The target was Ecp2 effector protein-like domain-containing protein from Colletotrichum higginsianum.

Target sequence: MEPLWFPDGRAKDECGSSSFIKDTGPNAPTTGRCRVLMEWAKANNGFFKTYNHHHANGRATWLLKTHPSGKNACAFWIKHDATIGYIGNTDVADLIRDSLKRFEMNFSGAWRVRARGETTCNGYAPGRHKASFTWWVDNE

Starting antibody Fv, numbered sequentially along its heavy (H:) and light (L:) chains: VH: EVQLQESGAELVRPGTSVKMSCKAAGYTFADRLTGWVKQRPGHGLEWIGDILPAYGDTNYNEKFKGKATLTADTSSSTAYMQLSSLTSEDSALYYCARGFSKFNHFYDYWGQGTLVTVSA VL: DIVMTQSPASLSASVGETVTITCRASENINKYLTWYQQKQGKSPQLLVYNAANLFEGVPSRFSGSGSGTQFSLKINSLQPEDFGSYYCQHVRGELLTFGTGTKLEIK

This is the structural model for those sequences.
Amino acid sequence: MEPLWFPDGRAKDECGSSSFIKDTGPNAPTTGRCRVLMEWAKANNGFFKTYNHHHANGRATWLLKTHPSGKNACAFWIKHDATIGYIGNTDVADLIRDSLKRFEMNFSGAWRVRARGETTCNGYAPGRHKASFTWWVDNE
Amino acid sequence: EVQLQESGAELVRPGTSVKMSCKAAGYTFADRLTGWVKQRPGHGLEWIGDILPAYGDTNYNEKFKGKATLTADTSSSTAYMQLSSLTSEDSALYYCARGFSKFNHFYDYWGQGTLVTVSA
Amino acid sequence: DIVMTQSPASLSASVGETVTITCRASENINKYLTWYQQKQGKSPQLLVYNAANLFEGVPSRFSGSGSGTQFSLKINSLQPEDFGSYYCQHVRGELLTFGTGTKLEIK
């Protein structure tokens, strides 16, 4: 089941500060493709409502990805440890922007980026209203 | 082909409850929002709420909290709405409708409507 | 609460004319405005989503425009099958609100 995106007239920020880990290499997505996702998130106010199977074997899922698929394509991936997790359009835009600024590298004439991190976002699980997210900027 | 078949007209007394159904075909029912909309003459369309059947997750218009209860049965691809404590204000045509896609929350296919008449 | 106000509440026009129906939101709703058509005795049908995107199979004589608080649905070269009621709808977060409606009658 893919996550639902809910539009809003206002920009949405559901998450706190994030860690950033570089993973850029010669097979990472191109920065141009990742910038398309960042621009979509900047232009589209709202949030993603994500469902995960309980007990934290939730598999990573993509929120946004470019077409066509392939080794240069960029996607924004998440997983979290709650029943429901929320991540806002400004969170996605900011995470991609900062990944680009920190970790873009040139490989044989192509600019590429790959990154991951962890952040705490609004969510729902028994006894709490937070979700621990892992996110990636990746092609896979 | 996408279809939403609603249950038949209901003639009911004030103070009772009624439960209507919306049977889906031609798509993965569990993965799409099913919405419910009220229409009375002179009042246009009113959004009641929706449900995501895979998780039983509901959203309600505040006006209808306590009045409407939304449920779904994924094994039969059927959404249900129960209206409680009926009054004449509940006499209306009630539509179910399918959410367009996961990225947009508006309705691309509608049922034919269930007419509810509340009469003493 | 967001109030969605349509104008005019009703209008009459002749076949071949161009008409414009407006929808005003009490707050900024960005581009998240949908238009439906409801013919007499029928269920509503989707015309336009996200203010300006024409749903598949809708004739190109229909067009939507606007953002923020002011939106329009334009029907060029009105046809007999276009009469009926038109509703705008706002989507904000997990909540939907319909506009007050506009009845279009063909002379």
């Amino acid at each position: 089941m893919e996550p639902l995106w809910f539009p809003d007239g206002r920009a949405k920020d559901e998450c706190g500060s994030s860690s950033f880990i570089k993973d850029t290499g010669p097979n990472a997505p191109t920065t141009g493709r990742c910038r398309v996702l960042m621009e979509w998130a900047k232009a589209n106010n709202g949030f993603f409502k994500t469902y995960n199977h309980h007990h934290a074997n939730g598999r990573a899922t993509w929120l946004l990805k470019t077409h066509p698929s392939g080794k240069n394509a960029c996607a924004f991936w998440i997983k979290h440890d709650a029943t429901i997790g929320y991540i806002g359009n400004t969170d996605v835009a900011d995470l991609i922007r900062d990944s680009l600024k920190r970790f873009e590298m040139n490989f044989s004439g192509a600019w590429r980026v790959r990154a991951r991190g962890e952040t705490t976002c609004n969510g729902y699980a028994p006894g709490r209203h937070k979700a621990s997210f892992t996110w990636w900027v990746d092609n896979e | 082909e996408v279809q939403l078949q609603e249950s038949g007209a209901e003639l009911v007394r004030p103070g009772t409850s009624v439960k209507m159904s919306c049977k889906a075909a031609g798509y993965t029912f569990a993965d799409r929002l099913t919405g419910w909309v009220k229409q009375r003459p002179g009042h246009g369309l009113e959004w009641i709420g929706d449900i995501l059947p895979a998780y039983g997750d509901t959203n309600y218009n505040e006006k209808f909290k306590g009045k409407a209860t939304l449920t779904a049965d994924t094994s039969s691809s059927t959404a249900y709405m129960q209206l409680s404590s009926l009054t004449s204000e509940d006499s209306a045509l009630y539509y179910c409708a399918r959410g367009f896609s996961k990225f947009n929350h508006f309705y691309d296919y509608w049922g034919q409507g269930t007419l509810v008449t509340v009469s003493a | 609460d967001i109030v969605m106000t349509q104008s005019p509440a009703s209008l009459s026009a002749s076949v071949g004319e161009t008409v414009t129906i407006t929808c005003r939101a009490s707050e900024n709703i960005n581009k998240y405005l949908t238009w439906y058509q409801q013919k007499q005795g029928k269920s509503p049908q989707l015309l336009v989503y996200n203010a300006a995107n024409l749903f598949e199979g809708v004739p190109s004589r229909f067009s939507g425009s606007g953002s923020g608080t002011q939106f329009s649905l334009k029907i060029n070269s009105l046809q007999p099958e276009d009469f009926g009621s038109y509703y705008c709808q706002h989507v904000r977060g997990e909540l939907l609100t319909f506009g007050t409606g506009t009845k279009l009658e063909i002379k």

All structures and binding outcomes here were computed, and none was measured.

## Step 1: H:Tyr55, H:Asp57 and L:Arg92

Changing H:Tyr55 to Lys, H:Asp57 to Glu and L:Arg92 to Gln greatly reduced predicted binding relative to the starting design, the first reference. In CDR-H2, H:Tyr55 had rested against target Met1 and Tyr51, while H:Asp57 formed a salt bridge with Lys49 and hydrogen-bonded to Tyr51. L:Arg92 had contacted target Asp8. The variant could not be placed reliably, but losing the ring and lengthening the acid may have spoiled the CDR-H2 fit.

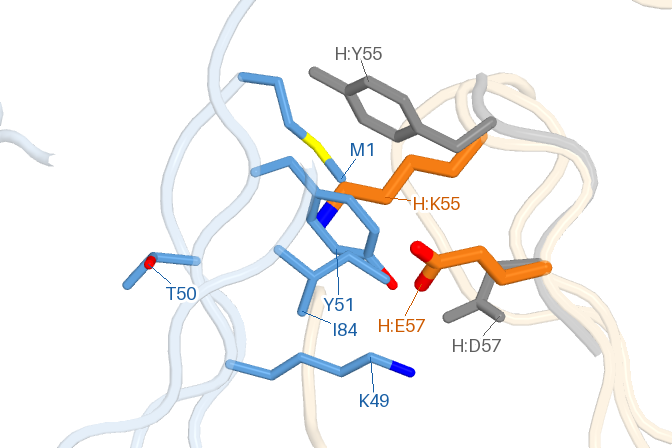
H:Tyr55 to Lys and H:Asp57 to Glu, overlaid on the earlier pose near target Met1, Lys49 and Tyr51, with old side chains gray, new ones orange and target residues blue. In every panel, a dashed line is a polar contact in that particular model; the discussion ignores those that don't recur across predictions.

## Step 2: H:Lys102 and L:Asn30

With H:Lys102 to Ser and L:Asn30 to Thr, predicted binding was improved, and both were carried into a new reference. In CDR-H3, the lysine had formed a salt bridge with target Glu2. Serine kept the backbone hydrogen bond to Trp5, hydrogen-bonded to Glu2 and the Pro3 backbone, and contacted Leu4. A short hydroxyl side chain plausibly suited this close approach to the target's backbone. L:Thr30 also sat more firmly against target Gly9, so credit could not be divided.

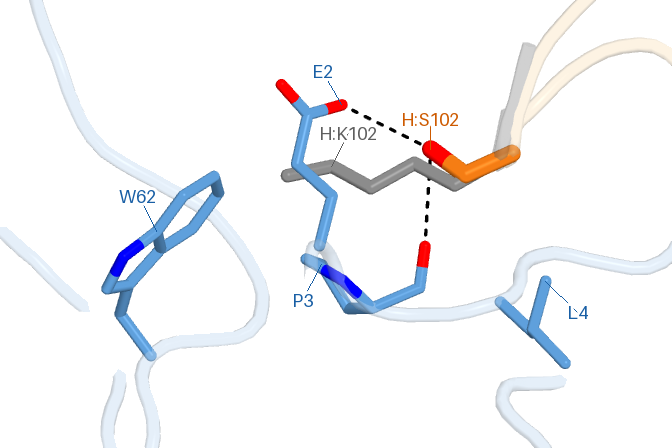
H:Lys102 to Ser beside target Glu2, Pro3 and Leu4.

## Step 3: H:Ala54, H:Tyr55 and L:Gly93

Mutating H:Ala54 to Glu, H:Tyr55 to Trp and L:Gly93 to Leu sharply reduced predicted binding. H:Ala54 had grazed target Met1 beside H:Tyr55, and the L:Gly93 backbone in CDR-L3 had hydrogen-bonded to target Pro7 and Asp8. No dependable arrangement emerged. Every replacement added bulk, so crowding was a possible cause.

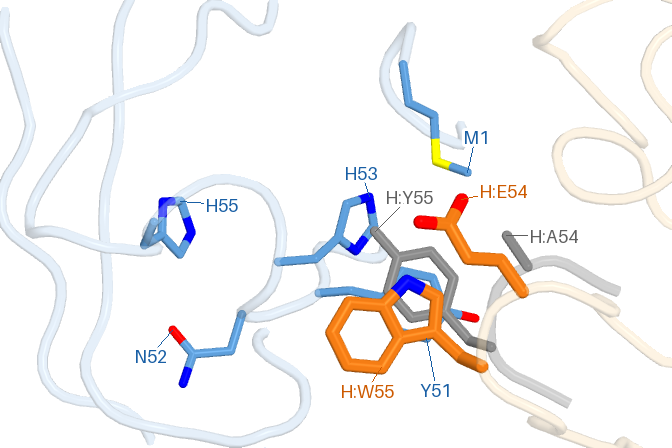
H:Tyr55 to Trp and H:Ala54 to Glu near target Met1 and Tyr51.

## Step 4: H:Asp57 and H:Ser102

The pair H:Asp57 to Ser and H:Ser102 to Asp left predicted binding greatly reduced. The new contacts were uncertain, but H:Ser57 lacked the charge that had paired with target Lys49. H:Asp102 might also have been repelled by target Glu2, formerly the serine's hydrogen-bond partner.

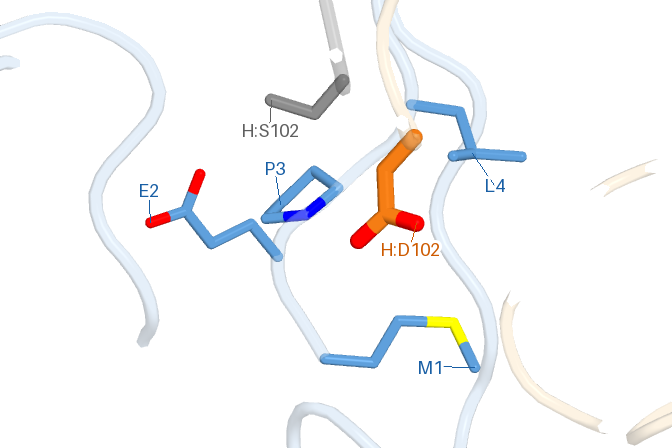
H:Ser102 to Asp beside target Glu2, Pro3 and Leu4.

## Step 5: H:Phe103 and L:Arg92

After H:Phe103 to Gly and L:Arg92 to Trp, predicted binding was steeply reduced. The CDR-H3 phenylalanine had nestled among target Pro3, Trp5, Trp40 and Phe48, a hydrophobic patch that glycine had no side chain to cover. Tryptophan removed a positive charge near target Arg10, but any benefit was hidden, and the complex could not be modelled with confidence.

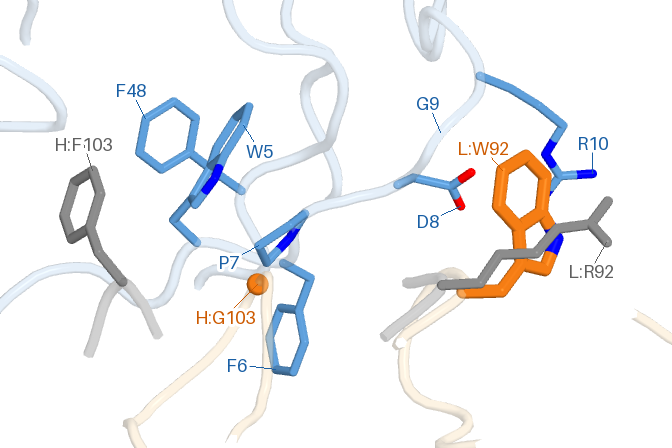
H:Phe103 to Gly and L:Arg92 to Trp, overlaid on the earlier pose near target Trp5, Arg10 and Phe48.

## Step 6: H:Leu33 and H:Ser102

Introducing H:Leu33 to Tyr and H:Ser102 to Tyr greatly reduced predicted binding. H:Leu33 in CDR-H1 had leaned on target Phe6, whereas tyrosine only brushed Leu4 and Phe6. H:Tyr102 contacted target Glu2 and Leu4 but lost the serine's hydrogen bonds, even the backbone link to Trp5. H:Phe103 also left target Phe48, and H:Leu52 left Tyr51, suggesting that the rings disturbed neighbouring packing.

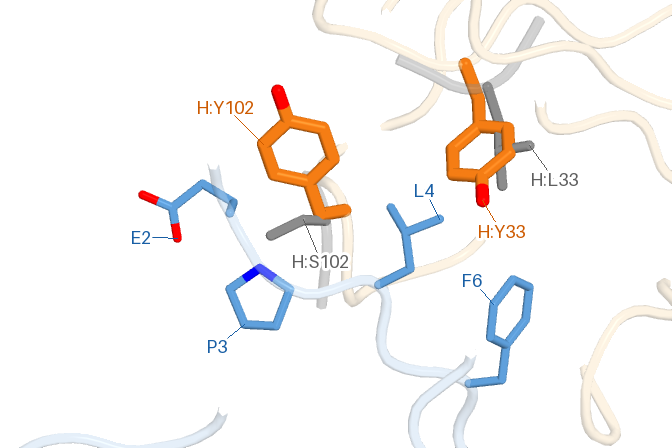
H:Ser102 to Tyr and H:Leu33 to Tyr near target Glu2, Leu4 and Phe6.

## Step 7: H:Tyr55, H:Ser102 and L:Glu94

Combining H:Tyr55 to Ser, H:Ser102 to Ala and L:Glu94 to Asp strongly reduced predicted binding. The mutations removed the ring beside target Met1 and Tyr51 and the hydroxyl near Glu2 and Pro3. They also shortened the CDR-L3 side chain that had lain along target Phe6 and Phe47 and formed a salt bridge with Lys49. Without a trustworthy structure, any of these could have been responsible.

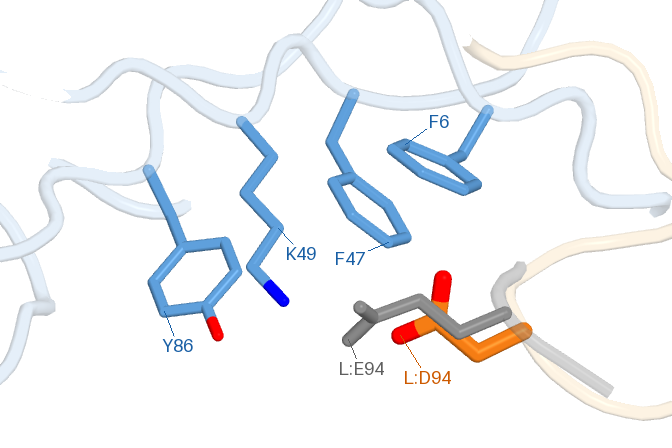
L:Glu94 to Asp, overlaid on the earlier pose near target Phe6, Phe47 and Lys49.

## Step 8: H:Asp31 and H:Ser102

For H:Asp31 to Tyr with H:Ser102 to Met, predicted binding was greatly reduced. H:Asp31 in CDR-H1 had contacted target Met1. The variant's placement was unclear, but methionine offered no hydroxyl for the target's Pro3 backbone, and tyrosine may have fitted poorly.

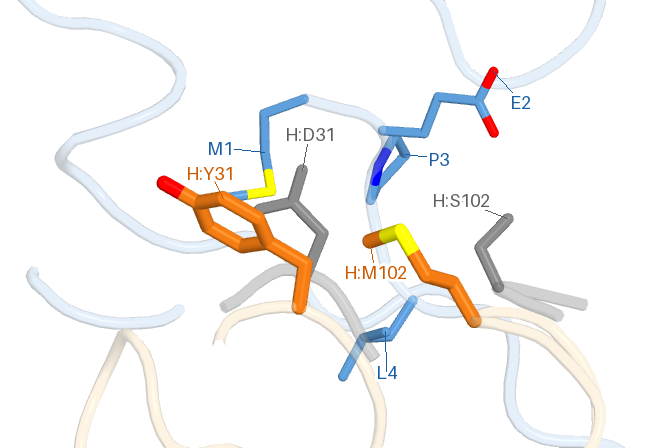
H:Ser102 to Met and H:Asp31 to Tyr near target Met1, Glu2 and Pro3.

## Step 9: H:Asp31 and L:Tyr32

Pairing H:Asp31 to Tyr with L:Tyr32 to Thr reduced predicted binding by a wide margin. H:Tyr31 retained the contact with target Met1. In CDR-L1, L:Tyr32 had covered target Pro7 and Asp8 and hydrogen-bonded to the Asn45 backbone, while threonine reached only Pro7. H:Leu33 and L:Thr30 lost contacts too. The missing ring was a likely cause, although it was not tested alone.

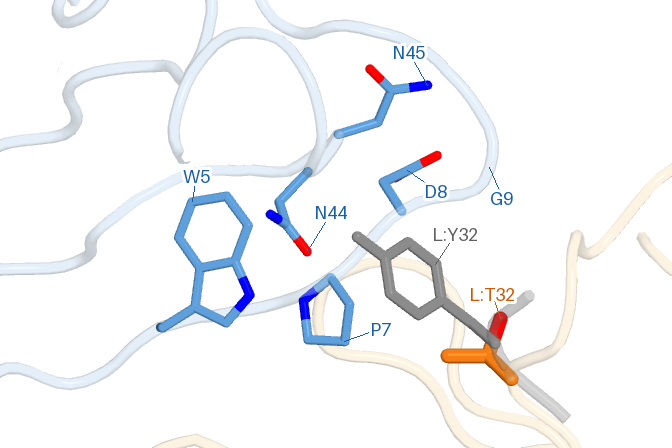
L:Tyr32 to Thr near target Pro7, Asp8 and Asn45.

## Step 10: L:Arg92 and L:Gly93

Changing L:Arg92 to Thr and L:Gly93 to Lys reduced predicted binding. Threonine removed the like-charge pairing with target Arg10 but found no lasting partner. L:Lys93 lost the backbone hydrogen bonds to target Pro7 and Asp8 and merely skimmed Lys12 and Phe47. Glycine's small size and flexibility probably let this loop meet the target closely.

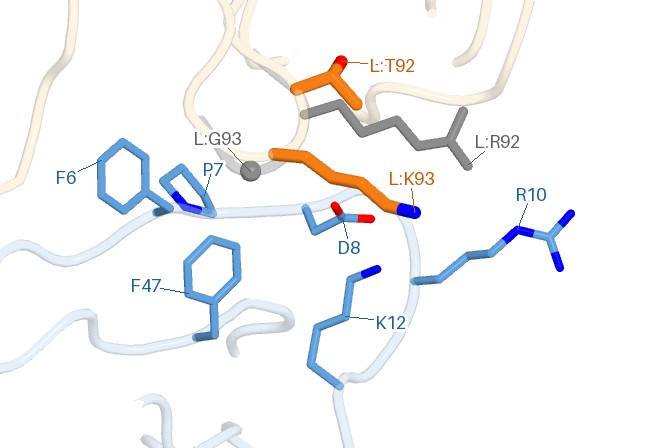
L:Gly93 to Lys and L:Arg92 to Thr near target Pro7, Asp8 and Arg10.

## Step 11: H:Ser102 and L:Arg92

With H:Ser102 to Leu and L:Arg92 to Tyr, predicted binding was heavily reduced. No reliable complex was obtained. Leucine could not supply the serine's side-chain hydrogen bonding near target Glu2 and Pro3, and the effect of a ring near target Arg10 remained unresolved.

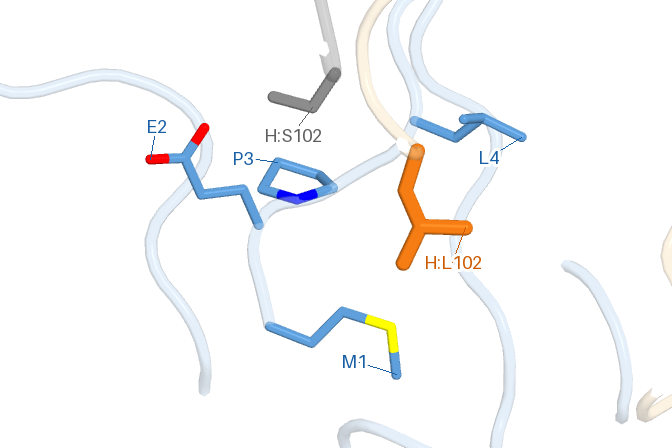
H:Ser102 to Leu beside target Glu2, Pro3 and Leu4.

## Step 12: L:Ile29 and L:Glu94

Mutating L:Ile29 to Phe and L:Glu94 to Ser greatly reduced predicted binding. L:Phe29 only grazed target Gly9, as isoleucine had. L:Ser94 kept target Phe6 but lost Phe47 and Lys49, probably because it was too short. Nearby, L:Tyr32 traded its contacts with target Asp8 and Asn45 for a hydrogen bond to Asn44.

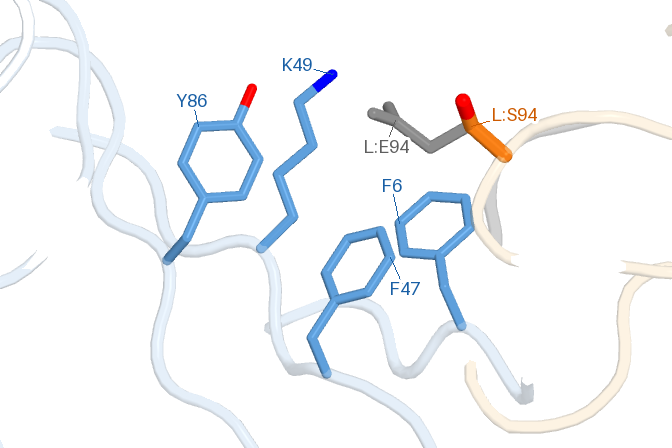
L:Glu94 to Ser near target Phe6, Phe47 and Lys49.

## Step 13: H:Gly99 and L:Thr30

Changing H:Gly99 to His and returning L:Thr30 to Asn improved predicted binding, making this the reference. Neither residue at H:99 in CDR-H3 contacted the target consistently, and L:Asn30 only brushed target Gly9 and Asn45. L:Tyr32 gained a contact with target Trp5, but hydrogen bonds to Asn45 and Asp8 were lost. The contacts did not explain the gain.

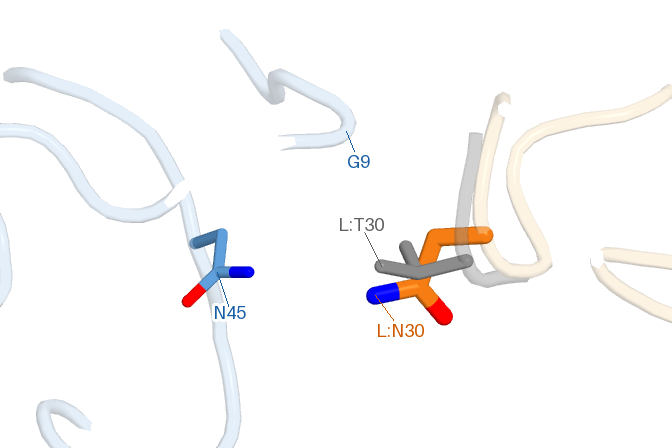
L:Thr30 to Asn beside target Gly9 and Asn45.

## Step 14: L:Val91, L:Arg92 and L:Glu94

After L:Val91 to Asn, L:Arg92 to Asn and L:Glu94 to Gln, predicted binding was improved, and the reference took on all three. L:Asn92 settled against target Asp8 and hydrogen-bonded to the Gly9 backbone, where arginine had made only glancing contact. L:Gln94 kept its reach to target Phe6, Phe47 and Lys49, replacing the salt bridge with a hydrogen bond. L:Gly93 regained its bond to target Asp8, although L:Asn91 loosened contact with Pro7 and H:Ser102 lost its bond to Glu2. Neutral amides apparently suited this loop as a group.

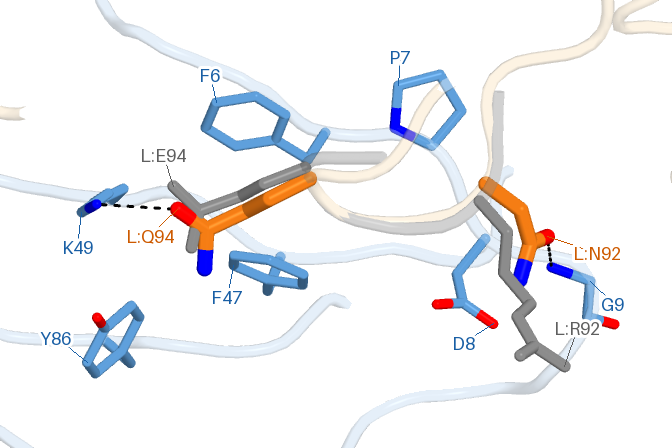
L:Glu94 to Gln and L:Arg92 to Asn near target Asp8, Gly9, Phe47 and Lys49.

## Step 15: H:Leu52, H:Asp57 and L:Tyr32

Together, H:Leu52 to Lys, H:Asp57 to Trp and L:Tyr32 to Val greatly reduced predicted binding. They put charge where leucine had met target Met1 and Tyr51, removed the acid paired with Lys49, and took the ring off Pro7. Each was a plausible liability, but the structure was too uncertain to distinguish them.

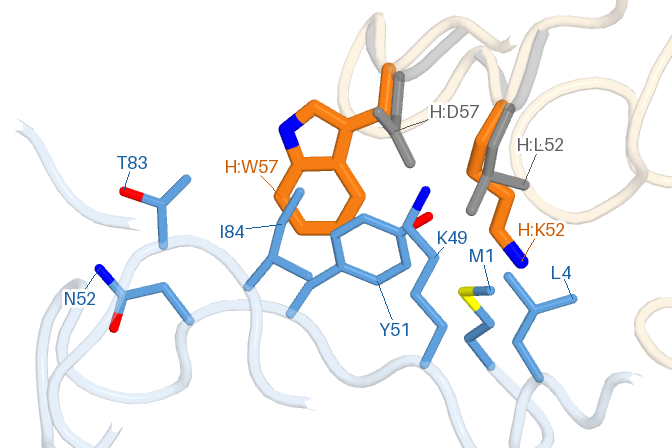
H:Asp57 to Trp and H:Leu52 to Lys, overlaid on the earlier pose near target Met1, Lys49 and Tyr51.

## The resulting design

The step 14 design was best overall, with a confidently modelled interface and predicted binding greatly improved over the start. It carried H:Gly99 to His, H:Lys102 to Ser, L:Val91 to Asn, L:Arg92 to Asn and L:Glu94 to Gln.

Final sequence: VH: EVQLQESGAELVRPGTSVKMSCKAAGYTFADRLTGWVKQRPGHGLEWIGDILPAYGDTNYNEKFKGKATLTADTSSSTAYMQLSSLTSEDSALYYCARHFSSFNHFYDYWGQGTLVTVSA VL: DIVMTQSPASLSASVGETVTITCRASENINKYLTWYQQKQGKSPQLLVYNAANLFEGVPSRFSGSGSGTQFSLKINSLQPEDFGSYYCQHNNGQLLTFGTGTKLEIK

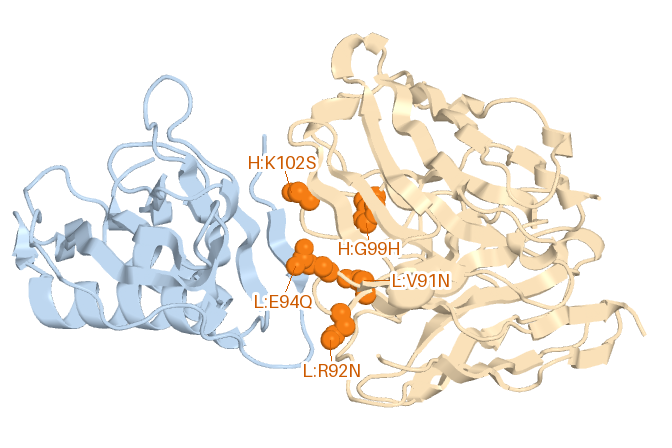
The final complex, with the target pale blue, the binder pale orange and side chains differing from the start as orange spheres.

## What the predictions favored

The predictions favored a binder that followed target Met1 to Gly9 closely, with small H:Ser102 and L:Gly93 hydrogen-bonding to its backbone. Hydrophobic and aromatic side chains covered the surroundings: H:Phe103 at target Trp5, Trp40 and Phe48, H:Leu52 and H:Tyr55 at Met1 and Tyr51, H:Leu33 and H:His105 at Phe6, and L:Tyr32 at Pro7. Target Lys49 was met by a short acid at H:57 and a long polar side chain at L:94, while a small amide at L:92 suited the Gly9 backbone.

The predictions disfavored bulk at L:93, acidic or hydrophobic residues at H:102, shortening L:94, replacing H:Asp57, and removing the rings at H:55, H:103 or L:32. Because mutations always came in groups, each preference remained an inference.